A nanobody against a ubiquitin-like domain-containing protein from Paramecium

An aspartate in a loop just past the end of a helix was the most distinctive residue of this site, placing a negative charge beside a largely nonpolar helical surface. The target was a ubiquitin-like domain-containing protein from Paramecium, and the binder was a nanobody of 113 residues. All structures here were computed, and whether an edit helped or hurt binding was likewise a prediction that no experiment checked.

Target sequence: MGICTNKQYAQASEPPQNHRQNRLYLNYQQLANINHPLNVNHKYNNYFHIIPDTTVGKGIKMTNQYTSRLSREEWLEKRKEFWESRVEGERVYWQSIQKAIEEQDEANAQAILNACDLKLVNNSIQLLYDTSMHKYDVPVFMINEPQSFPSTKFCDAGLIQDFQETELKIKVRSNKLPQDFEIVTHTNQSVADLKTKVQESSPGIDQCRLFFKGREMKNHHLIGNYQLKDGEMVQAFM

Starting nanobody: DVQLQASGGGSVQAGGSLRLSCVASQNISGFFAVGWYRQVPGSQRERVALIFMKLTAYAGSVEGRFTISRDNAKNSIYLQMNNLKPEDSAVYYCRAVGLEIYWGQGTQVTVSS

A model of the two together, with the target as the first chain:
């Protein structure tokens, strides 16, 4: 401890000296291994594929390279979802981590983390811990760009585009109307087409968001992709 | 080359209040964080309170009793300590973090039962 000076240089990575904390740190080192079955990146395997024995980035932001099934726009949205869905740990520390990731200067990034007493595992921003030893897992797609972005949107690539014309009678519940109403549609019609029919049944409505089982239905999807059955309820937010 | 001057420490009976002040020799309004730490002989220095950007964090043992604040016009950092307990006795250090970390010299707080 530099008690002879009022100044301490920024340093984001030192192992703990406490025996119990050191055991936690060693467990975190194992978890931070990209090949570990519980490494955070495996939660995103449907979107991103980590390339073994590769390196991209610099300093605390060095990671494996990865490929992306998501377009740049979808990747940006996934990153926004990540920041907005953090319920573990402390908000102040996640803000510090976000700011450090956004900072291009290595010394500034380390200073931002040190401002909150955050420590790095393996000198990498992929896994940090706070003074209470709570860990903060940061997947690679939050740190570095993939090797490339596909030009085709991922949400389009997995969709069935050739449905039989099968009639569906569905119920619509609107936040603006007192009673549910029924709409006839077909599995080979788009969600955009369905929204037009809903708006025609609800004069004066210029916008319509449809939800099925809590998930928003996207305009360019064919209705058959949602596996709706006769009599099922779709919620309309107008 | 930023110097922090801590003051406001002293002796107080349990249940009492103290307000610590820390004045910086230069403008620190653009720094990433400011905070207060404390240390009892034989123990590691522990964080008591932190301001990072617009967010605050407190050690669990002081939450609800201590309030950190700053006055950028006066280059000052404050710690209002209410309902003090004997276990709050320590040397209190202010800290400011820009590109480098700066510490104050400390101010002693002693809480008697």
């Amino acid at each position: 401890m530099g008690i002879c000076t009022n100044k301490q240089y920024a340093q984001a990575s030192e192992p703990p000296q406490n025996h119990r904390q050191n055991r936690l740190y060693l467990n975190y080192q194992q978890l931070a291994n990209i090949n570990h079955p519980l490494n955070v990146n495996h939660k995103y395997n449907n979107y991103f594929h980590i390339i073994p024995d590769t390196t991209v980035g610099k300093g605390i932001k060095m990671t494996n390279q990865y490929t992306s099934r998501l377009s740049r726009e979808e990747w940006l949205e996934k990153r926004k979802e990540f920041w907005e869905s953090r319920v573990e740990g402390e908000r102040v520390y996640w803000q510090s981590i976000q700011k450090a990731i956004e900072e291009q200067d290595e010394a500034n990034a380390q200073a931002i983390l040190n401002a909150c007493d955050l420590k790095l595992v393996n000198n990498s921003i992929q896994l940090l811990y706070d003074t209470s030893m709570h860990k903060y897992d940061v997947p690679v797609f939050m740190i570095n760009e993939p090797q490339s972005f596909p030009s085709t949107k991922f949400c389009d690539a997995g969709l069935i585009q050739d449905f039989q014309e099968t009639e569906l009678k569905i119920k619509v519940r609107s936040n603006k109307l007192p009673q549910d109403f029924e709409i006839v549609t077909h599995t080979n019609q788009s969600v955009a087409d369905l929204k037009t029919k809903v708006q025609e049944s609800s004069p004066g409505i210029d916008q319509c968001r449809l939800f099925f089982k809590g998930r928003e239905m996207k305009n360019h999807h064919l209705i058959g992709n949602y596996q709706l059955k006769d009599g099922e309820m779709v919620q309309a937010f107008m | 080359d930023v110097q922090l001057q801590a003051s406001g420490g002293g002796s107080v009976q349990a249940g009492g209040s103290l307000r610590l002040s820390c004045v910086a020799s230069q403008n620190i309004s653009g720094f990433f964080a400011v905070g207060w730490y404390r240390q009892v002989p034989g123990s590691q220095r522990e964080r008591v309170a932190l301001i990072f950007m617009k967010l605050t964090a407190y050690a669990g043992s002081v939450e609800g009793r201590f309030t950190i604040s700053r006055d950028n016009a006066k280059n000052s950092i404050y710690l209002q300590m209410n309902n003090l307990k004997p276990e709050d006795s320590a040397v209190y250090y202010c800290r400011a973090v820009g590109l480098e970390i700066y510490w104050g010299q400390g101010t002693q707080v002693t809480v008697s039962s």

Numbering runs sequentially along each chain and follows no antibody scheme. In the starting model, that aspartate, target D117, formed salt bridges with binder R47 and R95 and a hydrogen bond with binder Y37. The nanobody's CDR2 lay against the helical stretch containing target R91, V92 and Q95, while CDR1 met target A111, I112 and A115. CDR3 and the adjoining framework reached the target's N-terminal loop around K7. Each variant was compared with its parent, the best design up to that point.

The first variant combined A to L at position 33 in CDR1 with L to E at position 55 in CDR2, and was predicted to bind far more weakly. Binder A33 had rested on target A115, and binder L55 on target R91, V92 and Q95. The variant could not be placed on the target reliably. Leucine may have crowded A115, or glutamate may have put a charge against the nonpolar V92, but the two effects could not be separated.

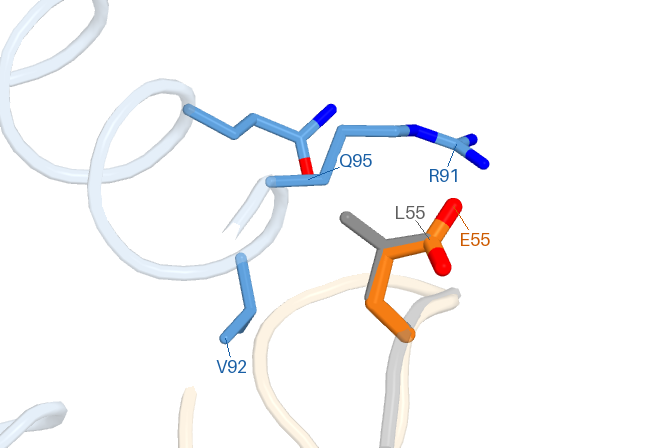
L to E at position 55, laid onto the parent's pose near target R91, V92 and Q95, with the old side chain in gray, the new one in orange and target residues in blue. Each close-up shows one of several predicted models, with close polar atoms joined by dashes; the text counts only contacts that most of the models share.

G to D at position 98 in CDR3 was predicted to be tolerated, with no gain, and the parent stayed. Both glycine and aspartate only grazed target A111, so the new charge had no evident partner. Nearby, binder E100 stopped packing on target K7, and binder I101 lost its backbone hydrogen bond to target Q8, at little apparent cost.

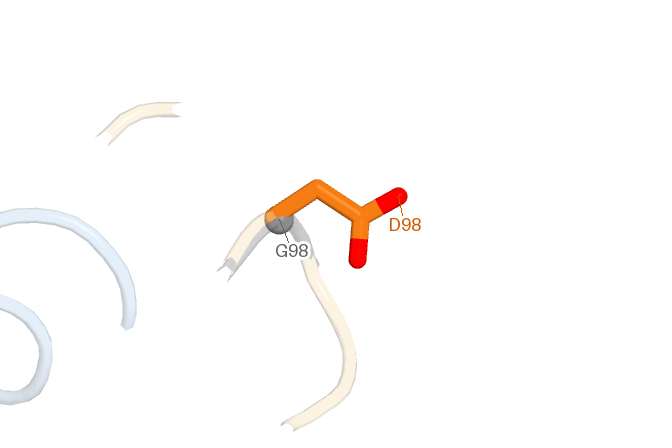
G to D at position 98, with no target residue close enough to be drawn.

With R to Y at position 95 in CDR3, the modelled interface deteriorated sharply. The arginine had formed a salt bridge with target D117 and hydrogen bonds to the backbone of target N114 and A115. Tyrosine has neither the positive charge nor the spread of hydrogen-bond donors, which may explain why no dependable binding arrangement emerged.

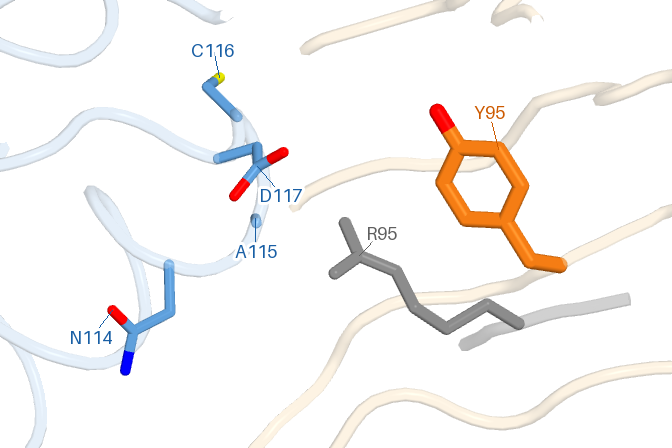
R to Y at position 95, beside target N114, A115, C116 and D117.

F to H at position 52 in CDR2 was predicted to be severely damaging. The phenylalanine had bridged two helical stretches of the target, touching V92, Q95 and S96 on one and I112, A115 and C116 on the other. With histidine, the placement of the nanobody became uncertain. A smaller, more polar ring was probably a poor filling for this largely hydrophobic patch.

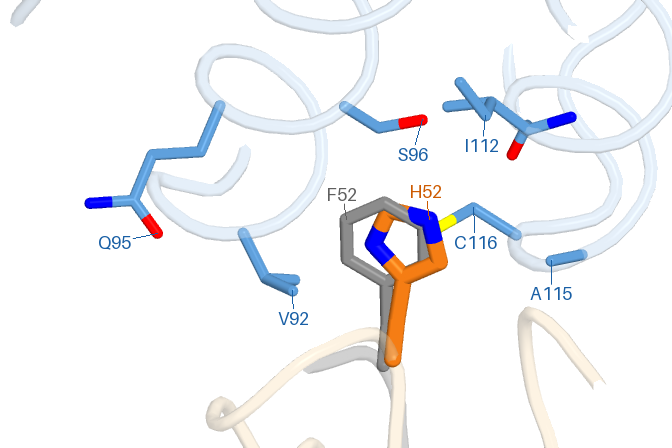
F to H at position 52, among target V92, Q95, S96, I112, A115 and C116.

A variant with L to A at position 55 was predicted to bind more weakly. Leucine had covered target R91, V92 and Q95, whereas alanine reached only V92, presumably leaving too little nonpolar surface buried. New packing elsewhere did not compensate: binder M53 on target K99, binder E100 on target Y9, and binder Y102 on target K7.

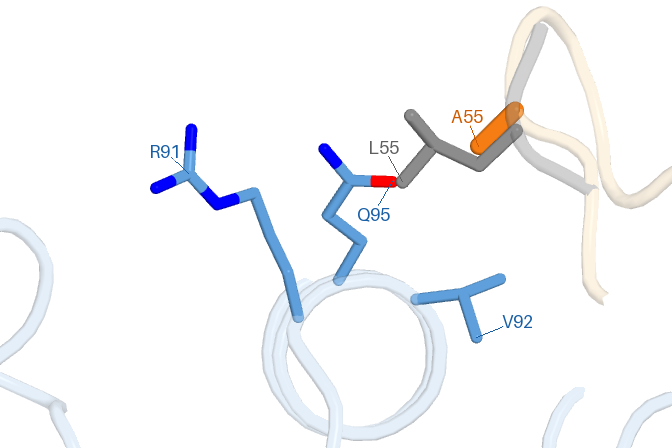
L to A at position 55, near target R91, V92 and Q95.

R to I at position 95 made the modelled interface deteriorate greatly. No trustworthy complex was obtained. Isoleucine's branched hydrocarbon side chain could neither pair with target D117 nor donate hydrogen bonds to the backbone of target N114 and A115, and the loss of these polar contacts was the likely cause.

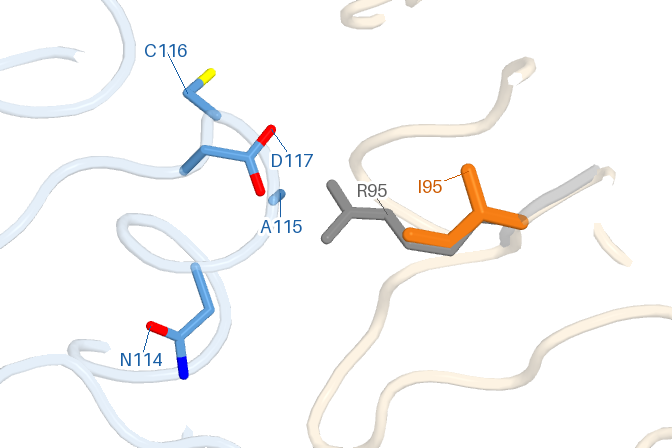
R to I at position 95, laid onto the parent's pose beside target N114, A115, C116 and D117.

Together, L to Y at position 55 and G to L at position 98 were predicted to be damaging. The tyrosine kept the packing on target V92 and Q95 but lost R91, while the leucine, like the glycine before it, hardly met target A111. Binder M53 gained packing on target K99, as did binder E100 on target Y9. The decline could not be assigned to either edit alone.

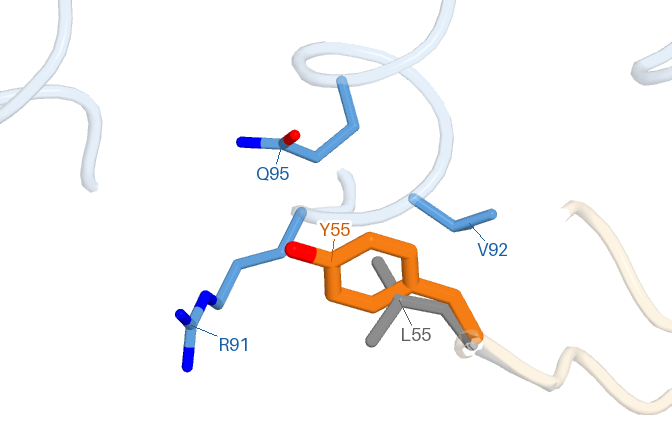
L to Y at position 55, near target R91, V92 and Q95.

L to V at position 55 left predicted binding essentially unchanged, and the parent was retained. Valine touched only target V92, giving up R91 and Q95, and binder F52 also lost its packing on target Q95. Alanine had been limited to the same partner yet fared worse. Valine's extra bulk may have covered V92 better, although the contacts alone did not explain the difference.

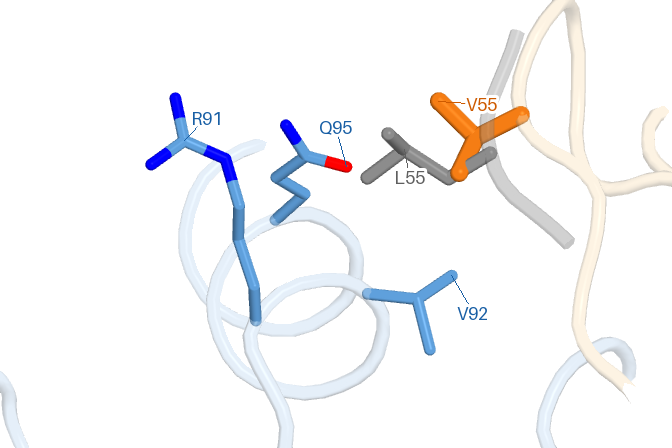
L to V at position 55, near target R91, V92 and Q95.

After R to P at position 95, the nanobody was predicted to bind much more weakly. Again it had no reliable position on the target. Proline may have distorted the base of CDR3, but the simpler inference covered tyrosine and isoleucine too: none could replace arginine's bonds to target D117 and the backbone of N114 and A115.

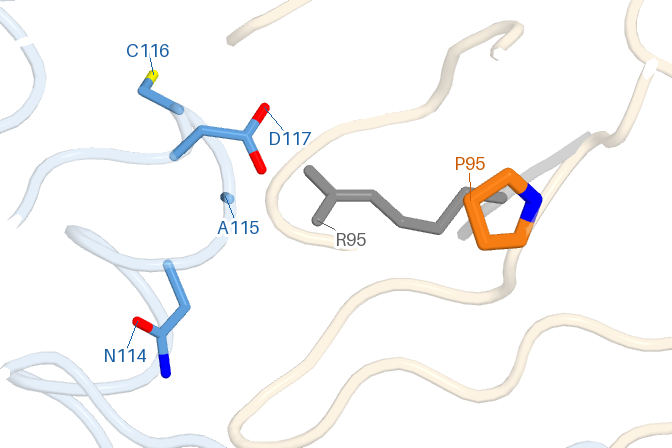
R to P at position 95, laid onto the parent's pose beside target N114, A115, C116 and D117.

F to Y at position 32 in CDR1 was predicted to be advantageous, and this variant became the parent. The tyrosine packed on target A111 and I112 just as phenylalanine had, with no new hydrogen bond to the target. Binder E100 lost its packing on target K7, and binder I101 its backbone bond to target Q8. The hydroxyl may have suited a partly exposed ring, but the contacts did not account for the gain.

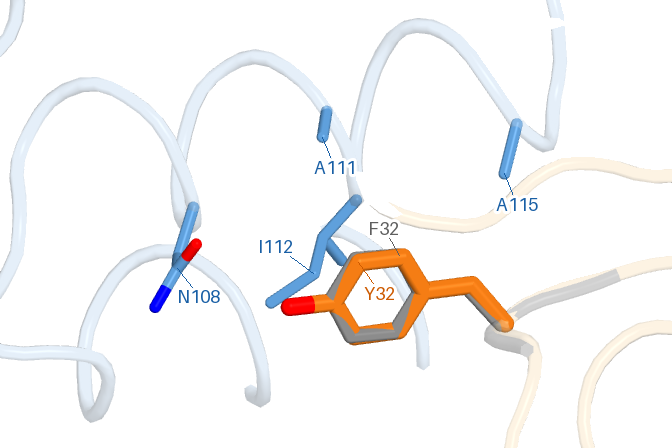
F to Y at position 32, near target N108, A111, I112 and A115.

The pairing of F to V at position 52 with V to K at position 97 in CDR3 was predicted to be highly damaging. No credible complex was modelled. Valine was probably too small to span target V92 through to I112 and C116 as the ring had, and lysine brought a long, charged side chain to a position that had packed on target A115. Either edit could have been responsible.

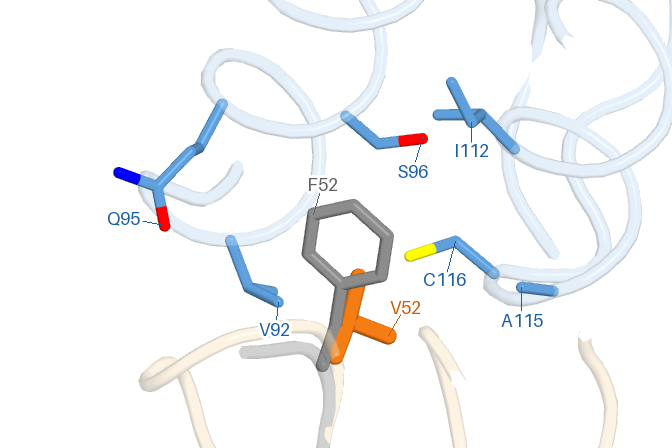
F to V at position 52, laid onto the parent's pose among target V92, Q95, S96, I112, A115 and C116.

With M to E at position 53 in CDR2 and V to A at position 97, the modelled interface improved, and both edits were carried forward. In the parent, methionine had packed on target Q95 and K99. Glutamate kept the packing on K99, added a salt bridge to it and hydrogen-bonded to Q95, a natural match for these polar neighbours. The smaller A97 still rested on target A115.

Other contacts moved as well. Binder R47 gave up its packing on target Y93 and its bonds to C116 and D117, and paired with target E90. Binder A57 gained packing on target V92, and binder E100 a salt bridge with target K7. The glutamate offered a plausible explanation for the gain, but neither edit was tested alone.

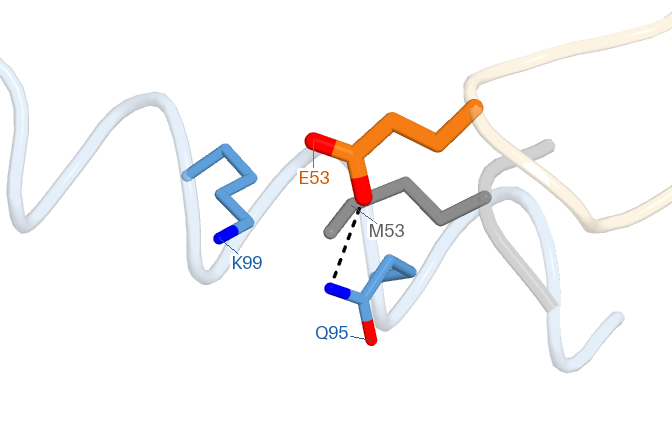
M to E at position 53, beside target Q95 and K99.

A variant carrying Y to W at position 32 and L to W at position 99 in CDR3 was predicted to bind more weakly. Binder W32 added target N108 and A115 to its packing on A111 and I112, and binder W99 added target A107 to N108. However, the nanobody shifted, and binder R95 lost its salt bridge with target D117. Packing of binder E53 on target K99 and of binder W103 on target N6 also disappeared. The added bulk may have displaced interactions worth more than those it created.

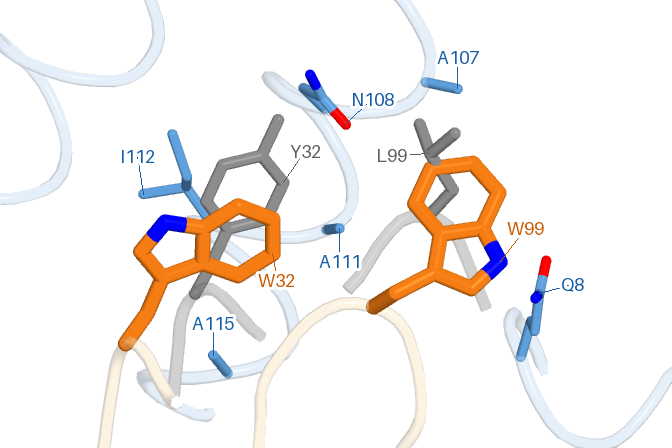
Y to W at position 32 and L to W at position 99, near target Q8, A107, N108, A111, I112 and A115.

V to F at position 34 in CDR1 gave a variant predicted to bind more tightly, which became the parent. Neither side chain made a lasting contact with the target, so the effect was probably indirect, perhaps through packing within the nanobody. Binder R47 left target E90 and regained its salt bridge with D117 and its hydrogen bond to the C116 backbone. Binder Y37 and E53 lost packing on target D117 and K99 respectively, but kept their polar bonds.

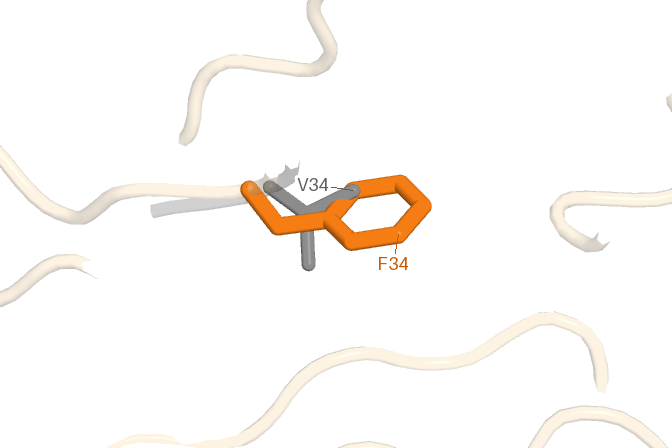
V to F at position 34, with no target residue close enough to be drawn.

L to Y at position 55, this time alone, was predicted to be tolerated but was not adopted. Tyrosine matched leucine's packing on target R91, V92 and Q95 and added a hydrogen bond to R91, while binder F52 lost contact with V92. These changes may have offset each other. The result cast suspicion on the leucine at position 98 in the earlier pairing, though the parents differed.

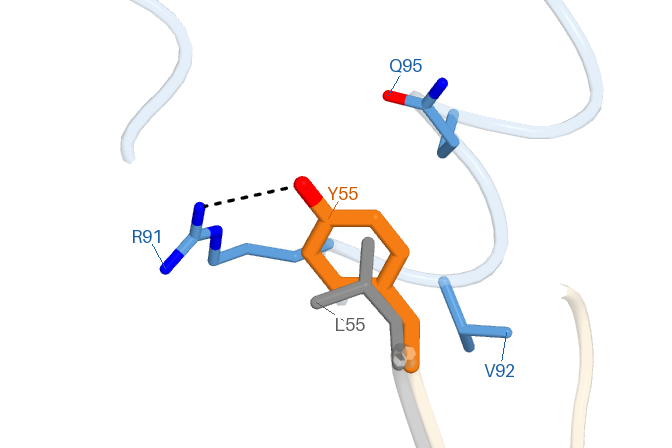
L to Y at position 55, beside target R91, V92 and Q95.

When L to V at position 55 was joined by E to Y at position 100 in CDR3, the modelled interface deteriorated, and the parent stayed. Here valine retained packing on target R91, V92 and Q95. The tyrosine packed on target C4 and K7 but could not keep glutamate's salt bridge with K7. Binder L50 and A57 gained packing on target V92, while binder L99 lost target N108. Because valine alone had been neutral in an earlier parent, the lost charge pair was the likelier cause, though unproven.

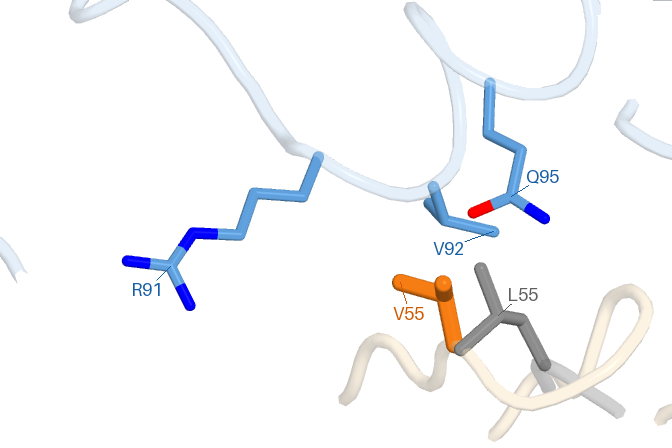
L to V at position 55, beside target R91, V92 and Q95.

The best design overall carried F to Y at position 32, V to F at position 34, M to E at position 53 and V to A at position 97. It was predicted to bind far more tightly than the starting nanobody, and its interface was modelled with confidence.

Final nanobody: DVQLQASGGGSVQAGGSLRLSCVASQNISGFYAFGWYRQVPGSQRERVALIFEKLTAYAGSVEGRFTISRDNAKNSIYLQMNNLKPEDSAVYYCRAAGLEIYWGQGTQVTVSS

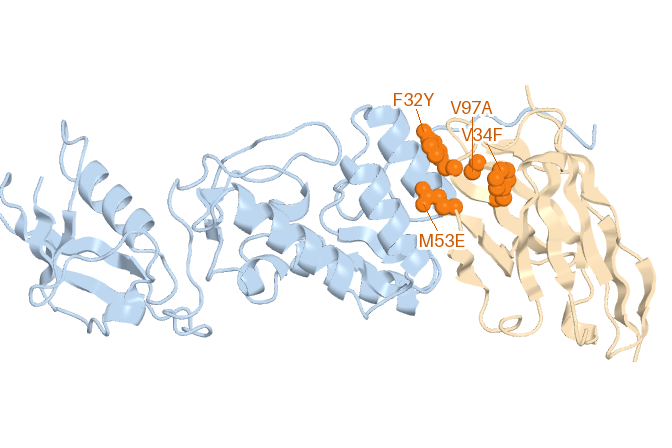
The whole final complex, with the target in pale blue, the binder in pale orange and the side chains that differ from the start as orange spheres.

The predictions favored a binder that met target D117 with positive charge and filled the nonpolar patch beside it. The clearest requirements were binder R95, bonded to D117 and the neighbouring backbone alongside binder R47 and Y37, and binder F52, spanning target V92, I112 and C116. Position 55 needed some hydrophobic bulk against target V92, with leucine, valine or tyrosine each serving. Tyrosine was preferred at position 32 over target A111 and I112, and phenylalanine at position 34 away from the target. On less direct evidence, the models favored glutamates at positions 53 and 100, facing target K99 and K7, and small side chains at positions 33 and 97 against target A115. They argued against an uncharged residue at position 95, a smaller or more polar one at position 52, alanine at position 55, and paired tryptophans at positions 32 and 99.